Designing a minibinder against a bacterial DUF4258 domain-containing protein

How does a small protein hold on to a surface crowded with arginines? Their charges invite acidic partners, but water competes for every exposed salt bridge, and this site mixed them with histidines, acids, valines and phenylalanines. That was the problem posed by our target, a bacterial DUF4258 domain-containing protein.

The target sequence was: MMEPLRLDYTRHAVHAMEERMIPREWVESAVEEPALRTTDPNVPEAERFFRRVPERGDRVLRVVVNTRVVPWRVVSVFFDRSKRGEL

The starting minibinder, 75 residues long, was: QLLRRYRGRYRRRRLPVPPPDEEEEEEVDVVMPLDEDGYYYILFYPPESDDPDDYYEVVGYPNSPIVQRALRLLQ

Every structure and every effect on binding here was predicted by computer, and none was measured. A script chose each candidate's edits and applied them to the best binder so far, which I will call the working design.

1. After D37→L/Y39→K/Y41→Q/Y55→N, the binder was predicted to bind far more loosely. D37 had formed a salt bridge with the target's R73, Y39 had hydrogen-bonded to its E45 and N66, Y41 had rested on its H12, and Y55 on its R20 and F78. The candidate could not be placed reliably, so its contacts were unknown. Removing three aromatic rings and a salt bridge together plausibly left too little to hold it.

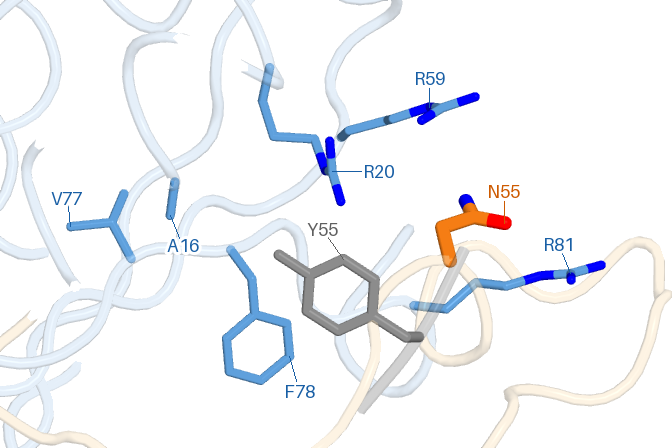
Y55→N is laid onto the earlier design's pose, with the old side chain gray, the new one orange, and target residues including R20 and F78 blue. Here and below, any dashes link polar atoms that lie close in one sampled model; the description keeps to bonds found in a majority of the models.

2. The Q1→N/R5→F/P33→V/Y61→R candidate's modelled grip was tighter than before, and it became the working design. In a binder loop, Y61 had hydrogen-bonded to the target's E45, and R61 made a salt bridge there instead. N1 only grazed the target's R11, while F5 and V33 had no lasting contacts. The new charge pair was a reasonable explanation, though other salt bridges shifted too and no edit was tested alone.

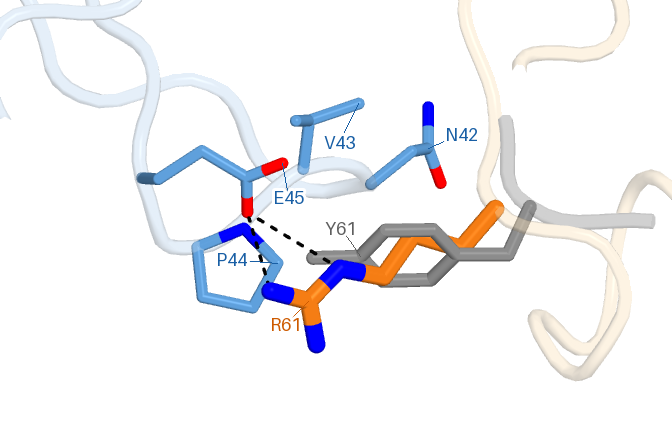
Y61→R is shown beside target residues N42, V43, P44 and E45.

3. With D35→L/Y39→I/G60→E applied, predicted binding was greatly reduced. On the binder's third strand, I39 still leaned on the target's V75 but had no hydroxyl to offer its E45. L35 gave up a salt bridge to the target's R11, and E60 settled against its N42. The lost polar contacts may have outweighed that extra packing.

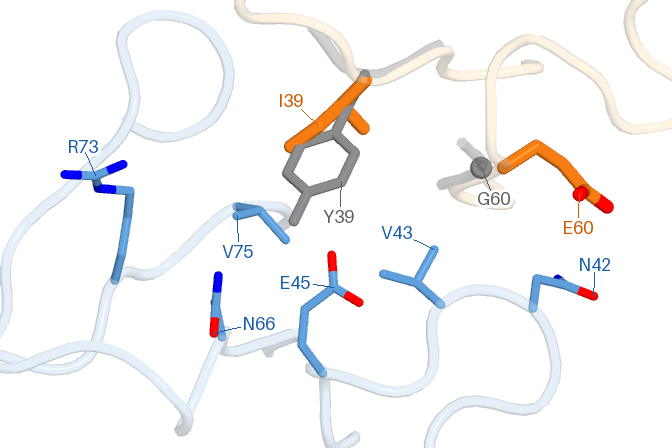
Y39→I and G60→E appear with target residues including N42, E45 and V75.

4. If N1→E/Y55→A/R61→W/I66→L were made, the prediction ran, binding would be severely compromised. Y55 had lain against the target's F78, which alanine could hardly reach. W61 covered the target's V43 and E45 but could not replace arginine's salt bridge. Binder positions 1 and 66 kept their contacts, so suspicion fell on the missing ring and the missing charge.

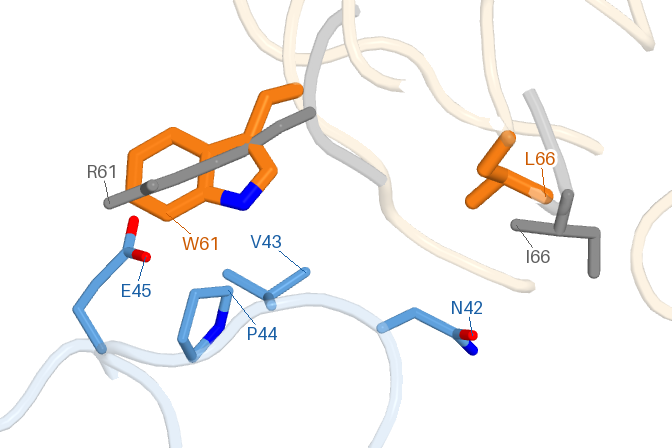
R61→W and I66→L are shown near target residues N42, V43, P44 and E45.

5. For E22→T/E36→D/Y56→E/R61→D, computed binding was less strong than the working design's. On the fourth strand, E56 lost tyrosine's hydrogen bond to the target's R62 and brought a negative charge near its D80. D61 lost the bridge to the target's E45, whereas D36 kept the one to its R11. Even this arginine-rich surface apparently had places where an acid was unwelcome.

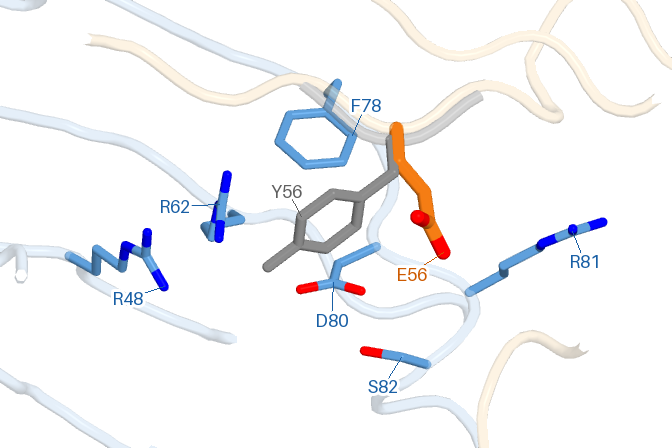
Y56→E is drawn among target residues including R62, F78 and D80.

6. Relative to the working design, P16→N/P19→I/D37→E was predicted to bind better, and all three edits were carried forward. D37 had lost its salt bridge to the target's R73 in candidate 2. Glutamate, one carbon longer, restored it and also lay against the target's T10. That reach may have helped, but two prolines were replaced at the same time, and the binder's F5 now settled onto the target's R11 and H15.

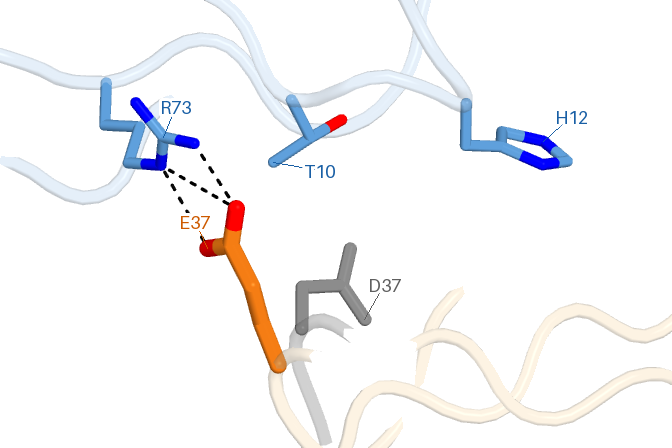
D37→E is shown with target residues T10, H12 and R73.

7. After R4→E/M32→L/P47→V/R69→E, the binder was expected to bind tighter, and this became the working design. None of the four positions made a lasting contact before or after. Elsewhere, the binder's S64 gained a hydrogen bond to the backbone of the target's N42 as R61 lost one, so the contacts offered no clear explanation. Replacing two arginines with glutamates may have suited the site's positive charge.

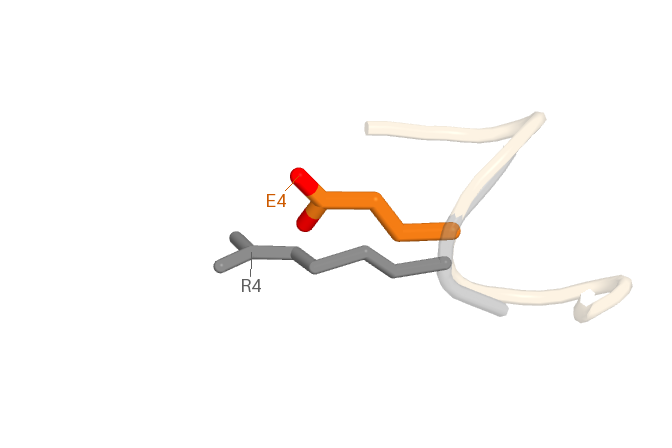
R4→E is shown with no target residue near enough to draw.

8. The L2→H/D21→L/Y55→F/V59→H candidate's predicted grip was much looser than before. V59 had nestled among the target's V43, V64 and V75, and the more polar histidine no longer reached V64. F55 kept the target's F78 but let go of its R20. Although H2 gained contacts along the target's helix, the binder's N1 and F5 lost theirs. Any of these losses could have contributed.

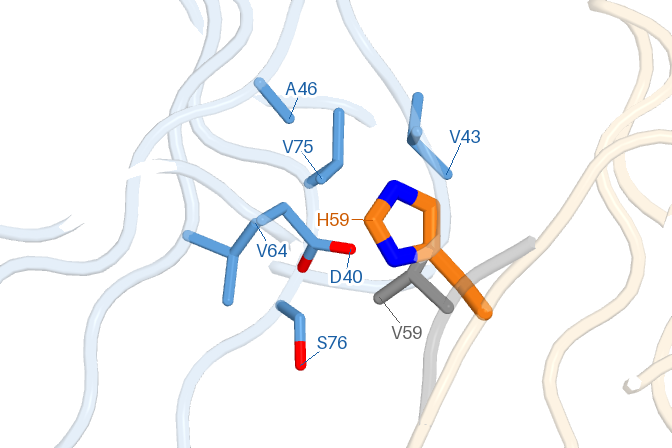
V59→H appears among target residues including V43, V64 and V75.

9. With E37→N/D51→W/Y55→W applied, modelled binding was sharply reduced. Two binder loops lost salt bridges, from E37 to the target's R73 and from D51 to its R59. W55 stayed on the target's R20 but left its F78, and the neighbouring binder residue D53 lost its bridge to R20. Larger rings seemed a poor exchange for paired charges.

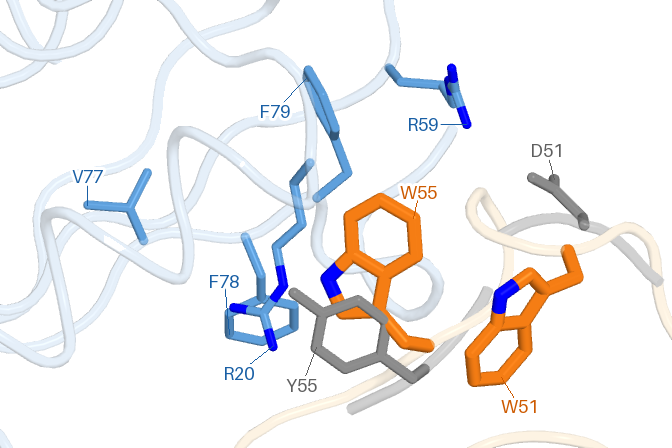
Y55→W and D51→W are drawn with target residues including R20, R59 and F78.

10. If F5→R/E37→D/V47→P/R61→N were made, binding would be expected to suffer. In the binder's first helix, R5 still lay along the target's R11 and H15, but now set one positive charge beside another. The shorter D37 lost the salt bridge to the target's R73, and the neutral N61 lost the one to its E45. Poorer charge matching was the likely common thread.

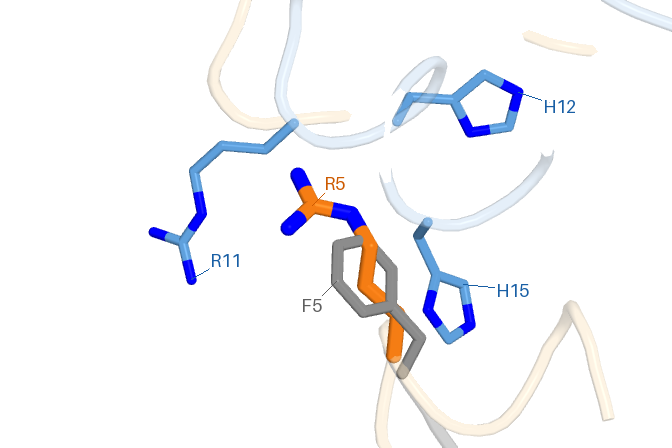
F5→R is shown beside target residues R11, H12 and H15.

11. For E22→D/Y39→N/Y41→E/I66→R, predicted binding was far weaker than the working design's. Both third-strand tyrosines had pressed on the target's V75, with Y39 hydrogen-bonding to its E45 and N66, and Y41 to the backbone of V75. E22 had paired with the target's R81, and I66 had touched its N42. No dependable arrangement of the complex emerged, just as in candidate 1, which had also removed both tyrosines.

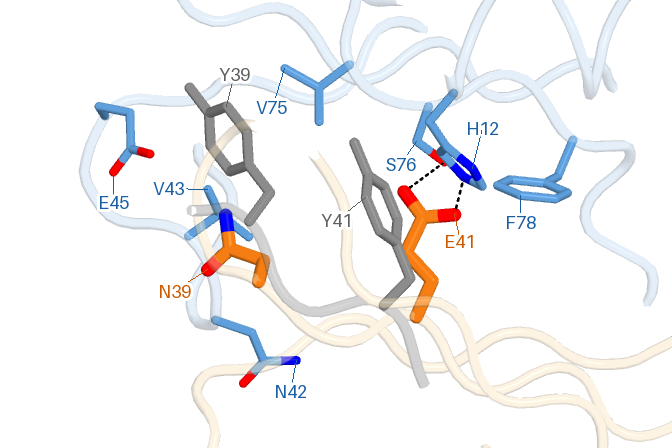
Y41→E and Y39→N appear with target residues including H12, E45 and V75.

12. Relative to the working design, E37→D/D54→K/G60→I was computed to bind much worse. D54 had formed a salt bridge with the target's R81, and lysine put a like charge there instead. D37 again lost the target's R73, despite finding the backbone of its R11, while I60 added bulk against its N42. The charge reversal probably hurt, though its share could not be separated out.

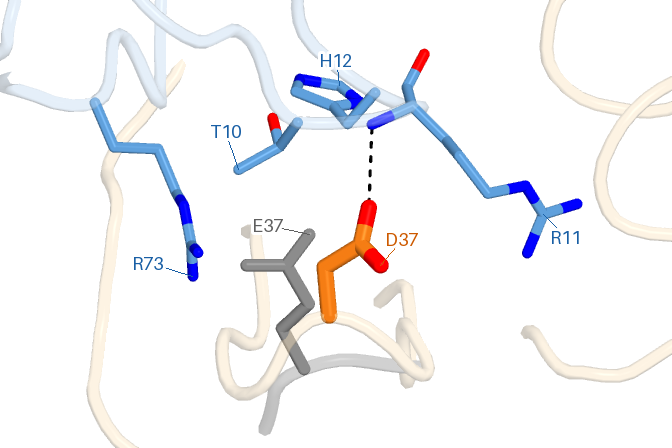
E37→D is shown with target residues T10, R11, H12 and R73.

13. After F5→Y/E37→Q/V58→S, the binder was predicted to bind about as before, and the working design stayed unchanged. Y5 kept the ring against the target's R11 and H15, and binder position 58 remained at the margin of the interface. Q37, as long as glutamate, hydrogen-bonded to the target's R73. This suggested that a neutral partner could serve there if it reached.

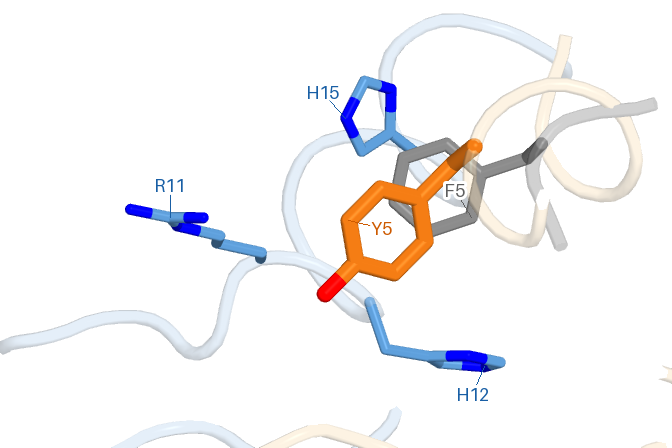
F5→Y is drawn beside target residues R11, H12 and H15.

14. The E36→L/Y55→H/E57→R/R61→A candidate's modelled grip was far looser than before. On the fourth strand, E57 had hydrogen-bonded to the target's H12 and S76 and shared a backbone hydrogen bond with its R62. Arginine lost these, though it found the target's E19. L36 and A61 surrendered salt bridges to the target's R11 and E45, and H55 only brushed its F78. One new charge pair seemingly could not repay so much.

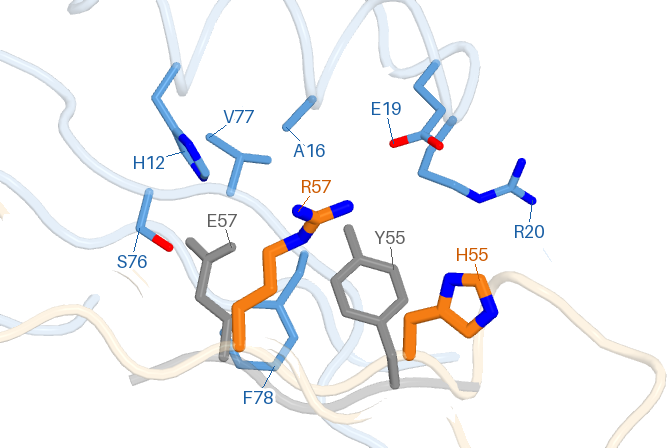
E57→R and Y55→H appear with target residues including H12, E19, S76 and F78.

15. With D21→A/E26→I/E37→R/Y56→R applied, computed binding was reduced. Both new arginines found acids, R37 the target's D8 and R56 its D80. But R37 also sat near the target's positive R73, the binder's R56 lacked the hydrogen bond to the target's R62, and I26 abandoned a bridge to its R81. The new pairings appeared to be worth less than those they displaced.

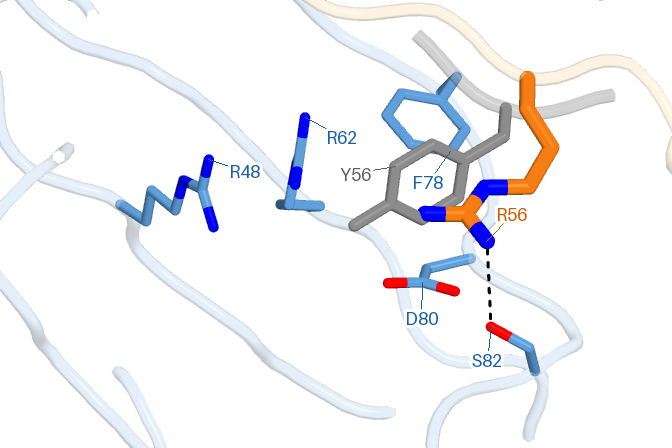
Y56→R is shown among target residues including R62, F78 and D80.

16. If D51→Y/Y56→R/S64→K/I66→L were made, predicted binding would be compromised. This time the binder's R56 lay near the target's like-charged R81, with no bridge to its D80. Y51 lost the pairing with the target's R59, and K64 traded a hydrogen bond to the backbone of its N42 for simple packing. Every replacement of Y56 had kept the target's F78 but lost its R62, hinting that this hydrogen bond mattered.

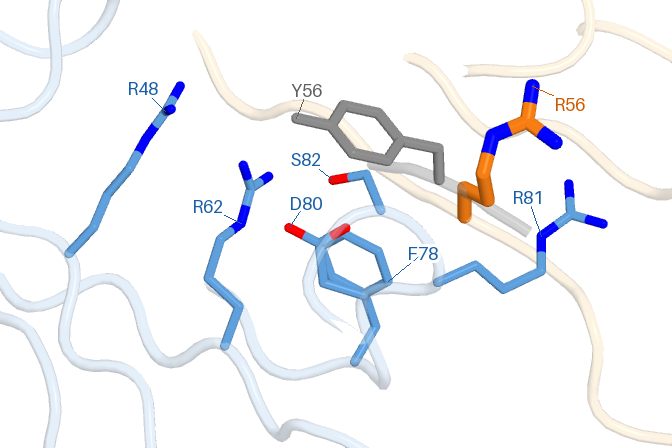
Y56→R is drawn with target residues including R62, F78, D80 and R81.

17. For F5→W/Y41→T/R61→Y, modelled binding was much less strong than the working design's. W5 added a hydrogen bond to the target's H15, and Y61 exchanged the salt bridge with its E45 for hydrogen bonds and packing. The small T41, however, scarcely met the target's H12 and lost its V75 altogether, as did the binder's V59. The missing ring at position 41 was a plausible cause, though not an isolated one.

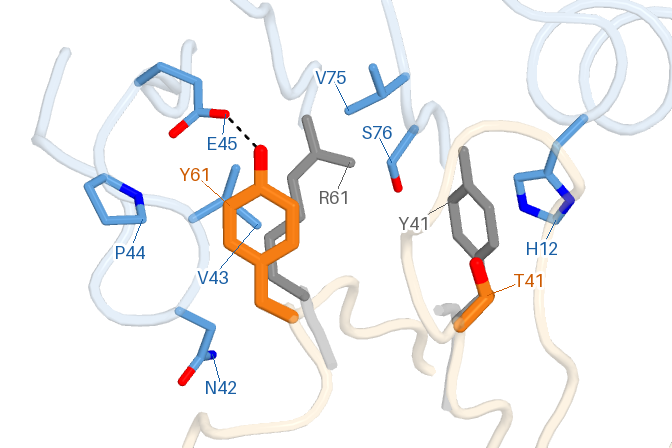
R61→Y and Y41→T appear with target residues including H12, E45 and V75.

18. Relative to the working design, F5→Y/E37→D/Y45→F/P46→D was predicted to bind worse. D46 gained a salt bridge to the target's R81, and F45 had no lasting contact. Y5 kept the target's H15 but left its R11, and D37 once more missed its R73. Since Y5 had been tolerated in candidate 13, the shortened acid was the likelier suspect of those two, although losing the proline might also have counted.

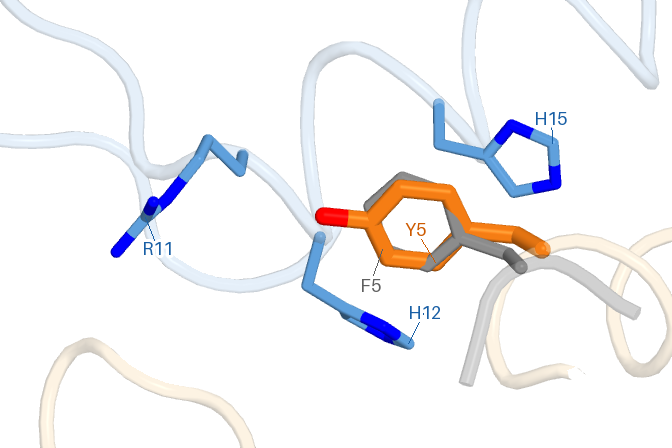
F5→Y is shown with target residues R11, H12 and H15.

The best design overall was therefore candidate 7, which also carried the edits of candidates 2 and 6. It was predicted to bind far better than the starting design, and its interface was modelled with confidence.

Its sequence was: NLLEFYRGRYRRRRLNVPIPDEEEEEEVDVVLVLDEEGYYYILFYPVESDDPDDYYEVVGRPNSPIVQEALRLLQ

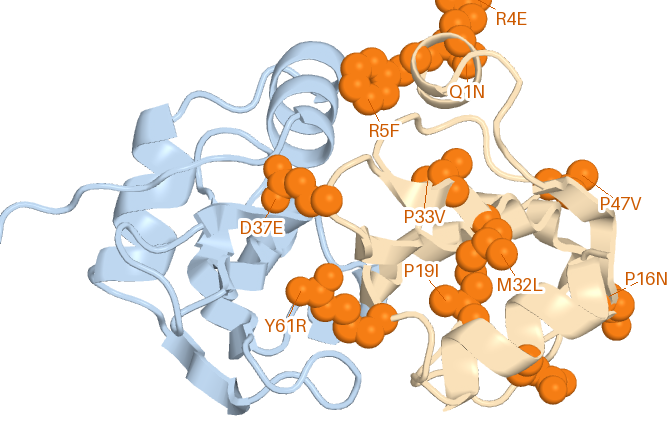
The whole final complex shows the target in pale blue, the binder in pale orange, and the side chains that differ from the start as orange spheres.

So what did this target want? At the centre, the predictions favored side chains that combined packing with hydrogen bonding: Y39 against the target's E45, N66 and V75, Y41 against its H12 and V75, Y56 against its R62 and F78, and E57 against its H12, S76 and F78. They also favored a small hydrophobic V59 among the target's valines, Y55 across its R20 and F78, and an aromatic ring at binder position 5 on its R11 and H15.

Around that centre, they favored charges matched locally. The binder's E36 faced the target's R11, E37 its R73, D51 and D53 its R59, and E22, E26 and D54 its R81. Position 37 seemed best served by the length of glutamate or glutamine. Position 61 ran the other way, with arginine facing the target's E45.

Because edits always came in groups, each of these preferences remained an inference. Taken together, the predictions argued against replacing the central tyrosines, even Y55 with another aromatic residue, against stripping acids from their arginine partners, and against putting like charges near the target's R11, R73, D80 or R81.